Scientist: The target is a No apical meristem-associated C-terminal domain-containing protein from Dichanthelium oligosanthes, possibly just one domain: MKVSDEWRQDFQRKIELKEKAVQQVDREYALRERDMDYKIMMTNTDNLNPAQRQYIMMQQTEILRKFGINDRPS

The starting nanobody is: QVQLQESGGGLVAAGGSLRLSCAASGNTSSIQLMGWYRQAPGKERELVASITSNGLTNYADSVKGRFTISRDNAKNTVYLAMASLKPEDTAVYYCAAALDLESVLRMLGGRGGDYWGQGTQVTVSS

Backbone model:
Amino acid sequence: MKVSDEWRQDFQRKIELKEKAVQQVDREYALRERDMDYKIMMTNTDNLNPAQRQYIMMQQTEILRKFGINDRPS
Amino acid sequence: QVQLQESGGGLVAAGGSLRLSCAASGNTSSIQLMGWYRQAPGKERELVASITSNGLTNYADSVKGRFTISRDNAKNTVYLAMASLKPEDTAVYYCAAALDLESVLRMLGGRGGDYWGQGTQVTVSS
């Protein structure tokens, strides 16, 4: 005997709620990452020691690569 | 919440070698920098070596060429291989970790990290 339409609809609804919860967690993570990226890009390196400067420069390079700025054609 | 556990300390003759380990547990995916500090009796704690999550290393001038920091991402463990040990390397060695930009910059400046291990004693006899 096939699963009732009410059982199928309830199961689908539960899947949709789970998917929405995962999407909200992903959005919150993305916003935090963007805020961290902004802080890194805006960091003034003039007062940093060589190790700190190296760290910031590496992170800035990685952020630019992530958004394709250094790899963009034209 | 990150927990750090050091191991591998002990007594070693001058010229000898020792390898320290620091196992990280908890929210380890948030770690941006791990490193080793040391504190000799009567002295301030100093940064010895550090390694970023993508493998970039930094060393104090006093240990360059003798110490090597490395990491095993699968085990969430950082190692400090110490060679050509000198009596002046005698200290308690502390593992530390930093999770955000401000803490990374503070740690690289020698001022400390977000989380610390309990320390492991290294004694180098002359």

How does it sit, numbering each chain sequentially?

Colleague: Mostly against helices. From CDR2, Thr52 rests on target Tyr55, Leu56 on target Gln54 and Met58, and Asn58 on target Ala51. From CDR3, Leu101 meets target Lys39 and Ile40, while Val104, Leu105 and Leu108 together cover target Ala51, Gln52, Tyr55 and Ile56. All structures and binding outcomes here are predictions from modelled interfaces, not measurements.

Scientist: Is this binder improved by p.Asp100Glu in CDR3?

Colleague: It appears not; predicted binding worsens sharply. Asp100 only grazes target Met36, and the variant has no reliable pose. Since the charge is unchanged, the extra length may disturb the loop, but the contacts don't explain it.

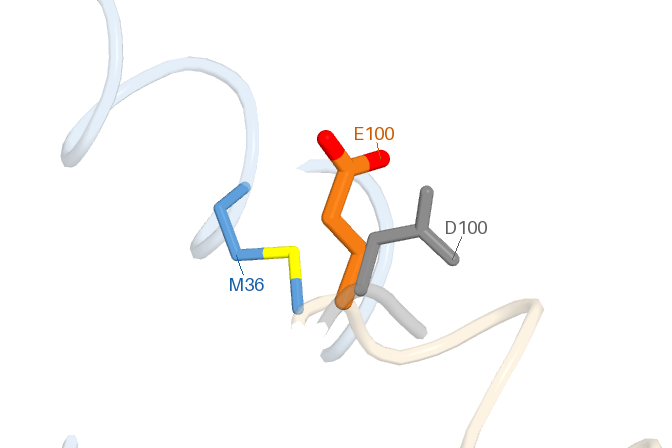
The p.Asp100Glu variant overlaid on the earlier pose near target Met36, with the old side chain gray, the new one orange and target residues blue. These views use one predicted model apiece and draw its polar contacts as dashes; the text goes by what most predictions agree on, which may be fewer bonds.

Scientist: Should p.Glu102Asn with p.Gly109Ala, both in CDR3, keep, gain or lose binding?

Colleague: It is likely to lose a great deal. Glu102 brushes target Lys39, and Gly109 skims target Asn49 and Gln52; afterward, the placement is uncertain. Losing a charge or crowding the glycine's space could each be responsible.

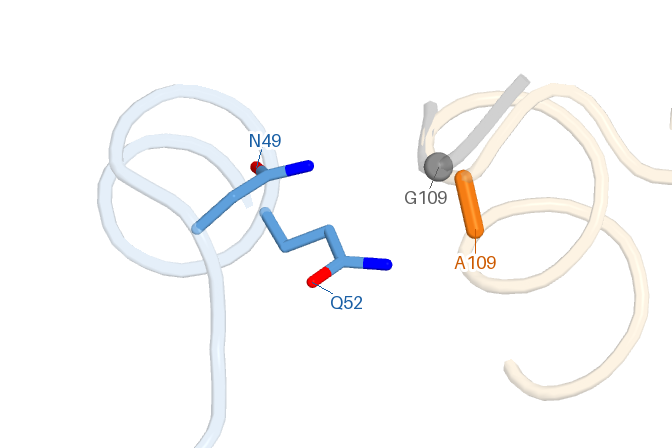
The p.Gly109Ala substitution overlaid on the earlier pose, with target Asn49 and Gln52.

Scientist: Does p.Leu56Phe with p.Arg111Glu undermine what the design already does well?

Colleague: No, it builds on it, with better predicted binding. Phe56 lies against target Gln54 and Met58 as leucine does, perhaps covering them more fully with its ring. CDR3 position 111 makes no lasting contact with either charge. Credit belongs to the pair, which gives us the new parent sequence.

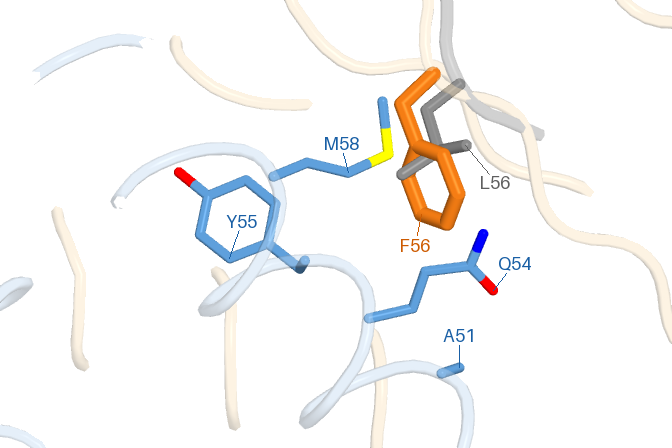
The p.Leu56Phe substitution with target Ala51, Gln54, Tyr55 and Met58.

Scientist: What happens to binding if we go with p.Thr52Leu?

Colleague: It gets weaker in the prediction. Leucine still meets target Tyr55, but binder Gln32 loses target Met36, and binder Phe56 loses target Gln54. The larger side chain may push its neighbours away, so threonine stays.

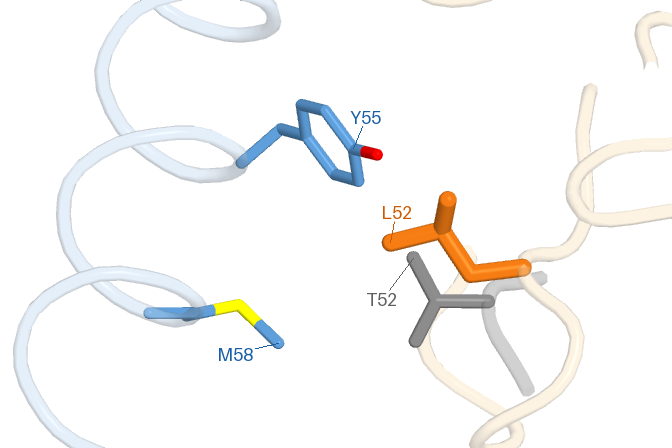
The p.Thr52Leu substitution with target Tyr55 and Met58.

Scientist: Is p.Leu108Gly likely to hurt the interaction?

Colleague: Yes, it likely hurts badly. Leu108 nestles against target Ala51, Gln52 and Tyr55 and makes a backbone hydrogen bond to target Asn49. Glycine yields no dependable pose, plausibly because it removes that packing and loosens the loop.

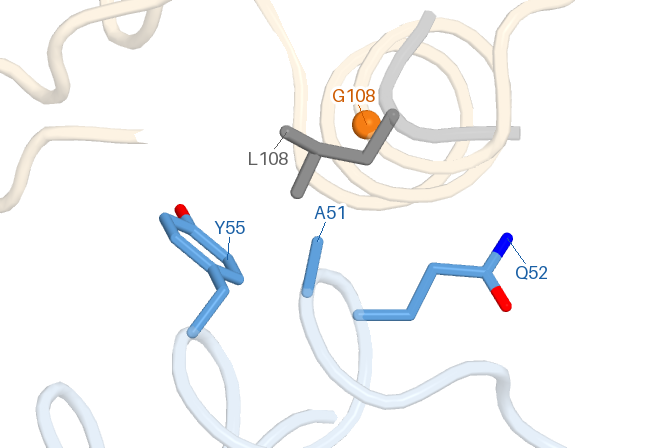
The p.Leu108Gly variant overlaid on the earlier pose, with target Ala51, Gln52 and Tyr55.

Scientist: Does p.Ser30Ile in CDR1 improve the binder?

Colleague: It appears so; predicted binding strengthens. Serine has no stable contact, whereas isoleucine leans on target Arg32, whose long hydrocarbon stem can suit a nonpolar partner. Binder Leu99 also gains a backbone hydrogen bond to that arginine. Ile30 joins the parent sequence.

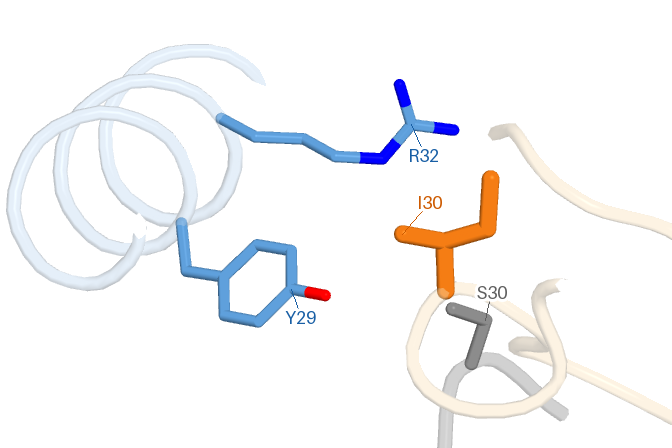
The p.Ser30Ile substitution with target Tyr29 and Arg32.

Scientist: Would p.Ile30Ser with p.Phe56Leu be expected to keep, gain or lose binding?

Colleague: To lose it, heavily. Both binder contacts with target Arg32, from positions 30 and 99, disappear. Leu56 touches target Gln54 and Met58, while this parent's Phe56 touches only Met58. The loss fits the value of Ile30, though this step cannot separate the two reversions.

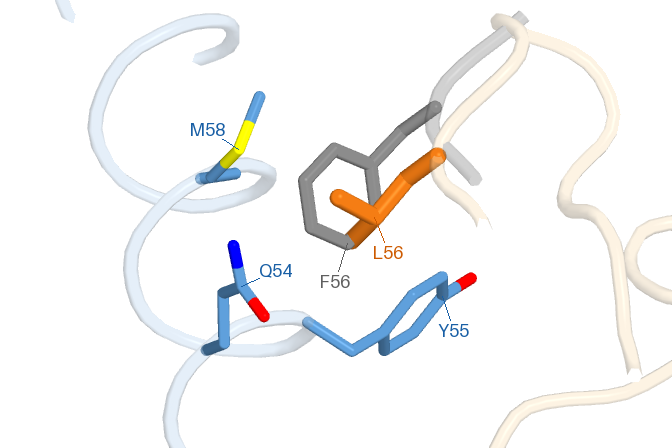
The p.Phe56Leu substitution with target Gln54, Tyr55 and Met58.

Scientist: Does p.Val104Leu undermine the parent sequence?

Colleague: Yes, predicted binding falls steeply. Leucine still contacts target Tyr55, and new contacts form: binder Asn54 to target Gln59, Phe56 to target Tyr55, and Leu101 to target Met36. But binder Ile30 and Leu99 release target Arg32, and Leu108 leaves target Ala51. The added bulk seems to reseat the interface unfavorably.

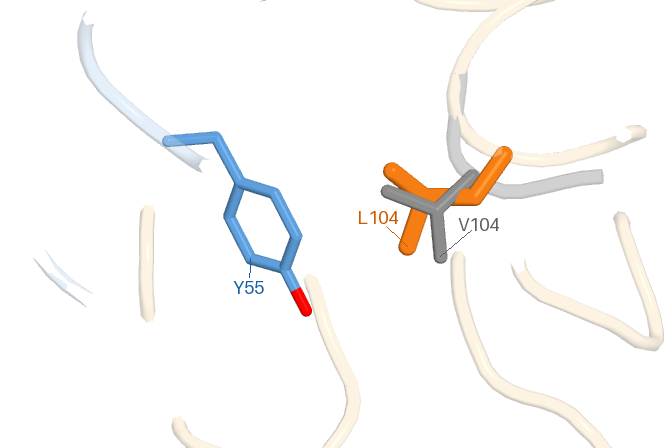
The p.Val104Leu substitution with target Tyr55.

Scientist: What happens with p.Leu99Ile and p.Gly109Phe together in CDR3?

Colleague: Modelled binding gets much weaker. In the parent sequence, Leu99 makes its backbone bond to target Arg32, and Gly109 skirts target Asn49 and Gln52. The variant cannot be placed with confidence. Branching near the backbone at 99 or a bulky ring at 109 could be the cause.

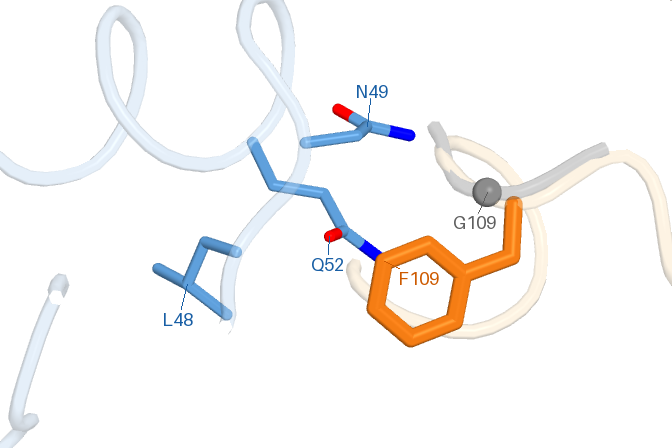
The p.Gly109Phe substitution overlaid on the earlier pose, with target Leu48, Asn49 and Gln52.

Scientist: Is p.Val104Pro likely to harm the interaction?

Colleague: Yes, severely, by prediction. Valine sits against target Tyr55, while proline leaves no trustworthy pose. Proline restricts the backbone and lacks an amide hydrogen, so it may distort CDR3. With the leucine result, this suggests a closely fitted position.

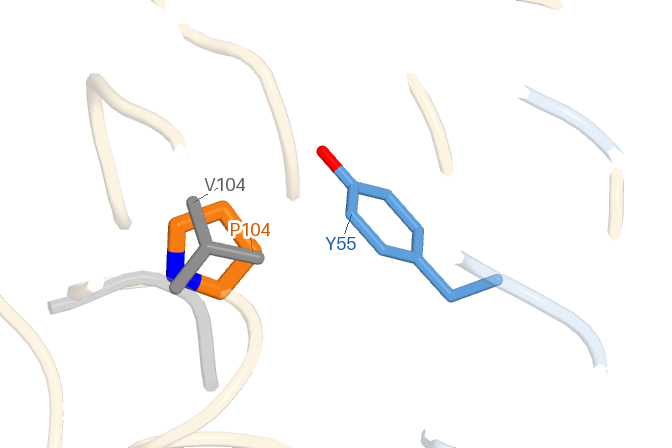
The p.Val104Pro variant overlaid on the earlier pose, with target Tyr55.

Scientist: Is the binder improved by p.Thr52Met with p.Phe56Tyr?

Colleague: It appears not; predicted binding is far worse. Binder position 52 still touches target Tyr55, and position 56 still touches target Met58, so the contacts leave this unexplained. Crowding at 52 would fit the earlier leucine result, but tyrosine's hydroxyl could also contribute.

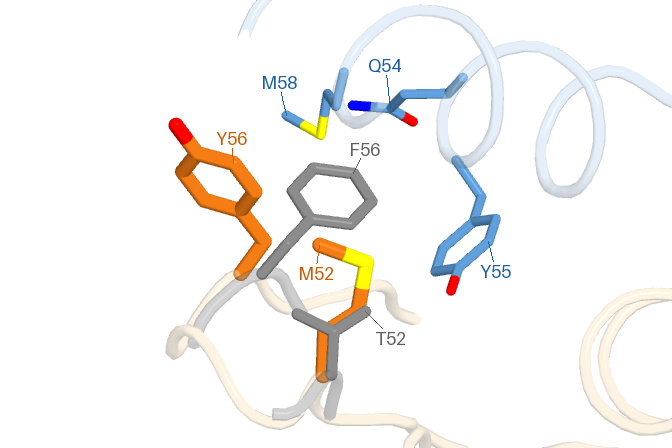
The p.Thr52Met and p.Phe56Tyr substitutions with target Gln54, Tyr55 and Met58.

Scientist: Should p.Ser29Arg with p.Leu99Ser keep, gain or lose binding?

Colleague: It is likely to gain. Binder Ser29 hardly reaches target Tyr29, but arginine lies against that ring and forms a salt bridge with target Asp26. Ser99 keeps the bond to target Arg32, which needs only its backbone. Binder Asn27 gains a hydrogen bond to target Tyr29, though Leu108 loses target Ala51. The arginine is a plausible driver but isn't isolated, and both substitutions enter the parent sequence.

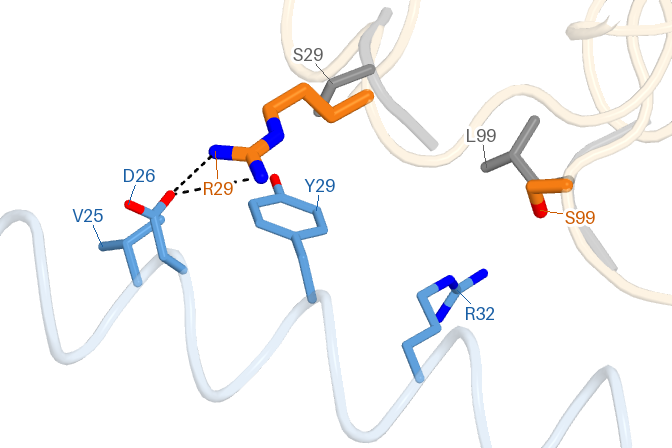
The p.Ser29Arg and p.Leu99Ser substitutions with target Val25, Asp26, Tyr29 and Arg32.

Scientist: Does p.Asn27Tyr with p.Phe56Tyr undermine what that parent does well?

Colleague: Yes, predicted binding declines. Binder Tyr56 keeps target Met58 and trades target Gln54 for a hydrogen bond to target Glu62. Binder Tyr27 loses asparagine's bond to target Tyr29. Binder Arg29 leaves target Asp26 and Tyr29 and approaches the like-charged target Arg32, which Ile30 no longer touches. That CDR1 disruption probably outweighs the new bond.

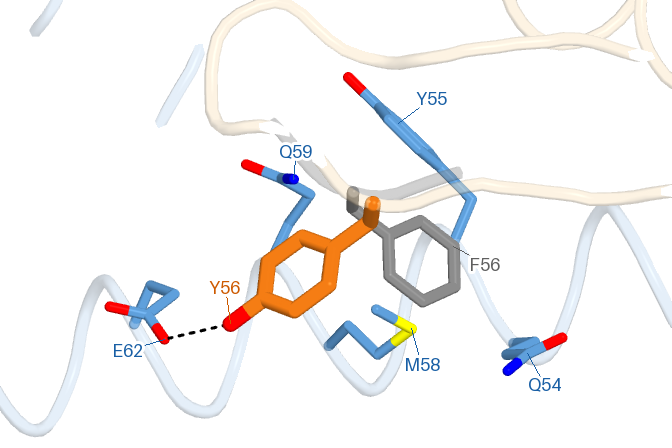
The p.Phe56Tyr substitution with target Gln54, Tyr55, Met58, Gln59 and Glu62.

Scientist: What happens if we go with p.Asn58Phe and p.Glu102Tyr?

Colleague: Nothing really; predicted binding is roughly unchanged. Binder Asn58 now only brushes target Ala51 and Gln54, while phenylalanine settles on target Gln54 and Tyr55. Position 102 has no persistent contact either way. The added packing brings no evident net benefit, so the parent sequence stands.

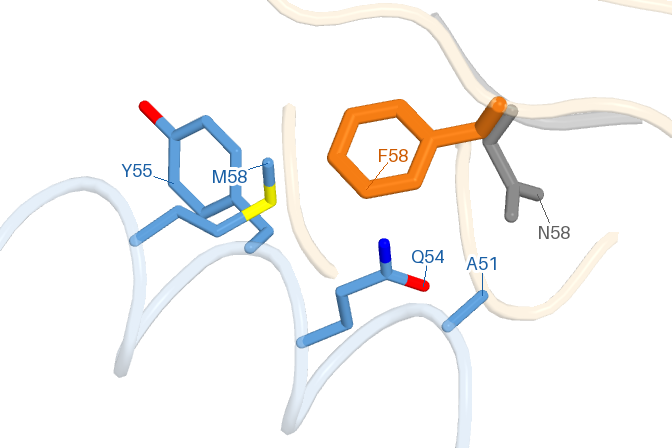
The p.Asn58Phe substitution with target Ala51, Gln54, Tyr55 and Met58.

Scientist: Is p.Met34Val in CDR1 likely to hurt?

Colleague: No, the interaction probably stays about the same. Neither side chain engages the target, which may explain the tolerance. Methionine is retained.

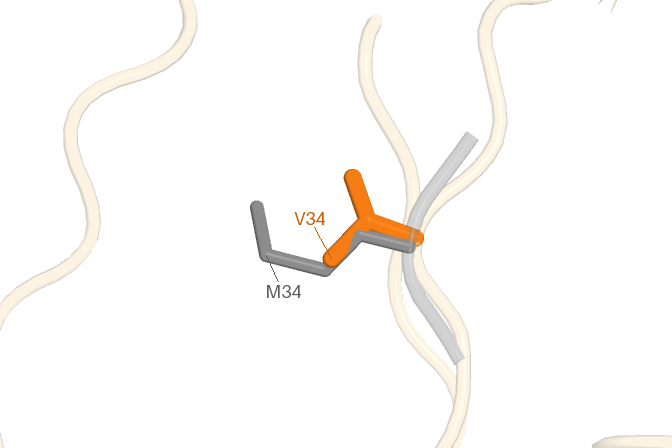
The p.Met34Val substitution, with no target residue near enough to draw.

Scientist: Is the binder improved by p.Leu101Ile with p.Leu108Gly?

Colleague: It appears not; predicted binding drops greatly. Leu101 rests on target Met36, Lys39 and Ile40, whereas isoleucine just grazes target Met36, Ile40 and Thr43. Gly108 loses target Asn49 and Gln52 and scarcely reaches target Tyr55. The pose shifts: binder Asn27 and Arg29 abandon their partners, Arg29 pairs with target Glu28, and binder Asn54 meets target Glu33 and Met36. Gly108 is very damaging alone, so isoleucine's share is unclear.

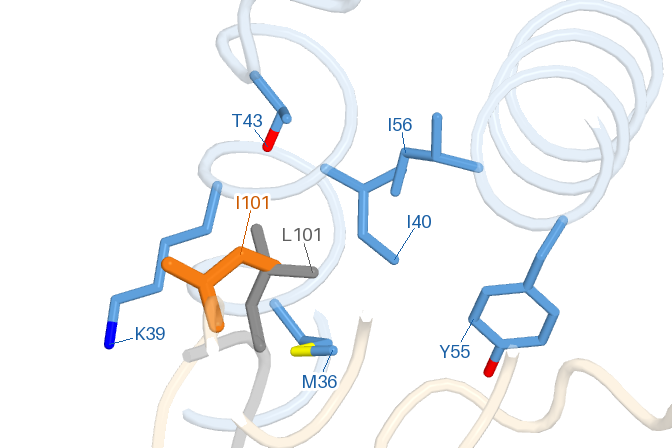
The p.Leu101Ile substitution with target Met36, Lys39, Ile40, Thr43, Tyr55 and Ile56.

Scientist: Which design comes out best overall?

Colleague: The one carrying p.Ser29Arg, p.Ser30Ile, p.Leu56Phe, p.Leu99Ser and p.Arg111Glu: QVQLQESGGGLVAAGGSLRLSCAASGNTRIIQLMGWYRQAPGKERELVASITSNGFTNYADSVKGRFTISRDNAKNTVYLAMASLKPEDTAVYYCAAASDLESVLRMLGGEGGDYWGQGTQVTVSS

It is predicted to bind far better than the start, with moderate confidence in the modelled interface.

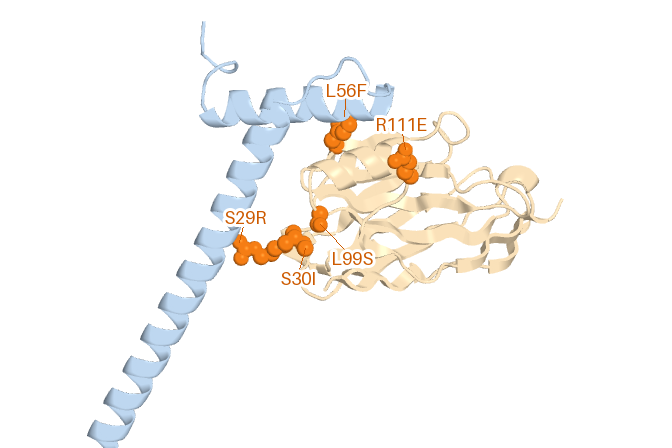
The final complex, with the target pale blue, the binder pale orange and side chains that differ from the start as orange spheres.

Scientist: So what does this target want from a binder?

Colleague: The predictions favor closely fitted packing around target Tyr55, from a small Thr52, a compact Val104 and the hydrophobic Leu108. Binder Leu105 and Leu108 add backbone bonds to target Gln52 and Asn49, respectively. Alongside, binder Phe56 covers target Gln54 and Met58, Asn54 bonds to target Gln59, and Leu101 spans target Met36, Lys39 and Ile40.

They also favor an engaged CDR1: a polar Asn27 for target Tyr29, a positive Arg29 for target Asp26, and a nonpolar Ile30 for target Arg32, which the backbone of binder position 99 also holds.

In the binder, they argue against larger residues at 52 or 104, proline at 104, glycine at 108 and glutamate at 100. Replacing Gly109 or placing tyrosine at 27 or 56 also looks risky, though those changes appear only in pairs. New contacts seem worth having only when the established ones survive.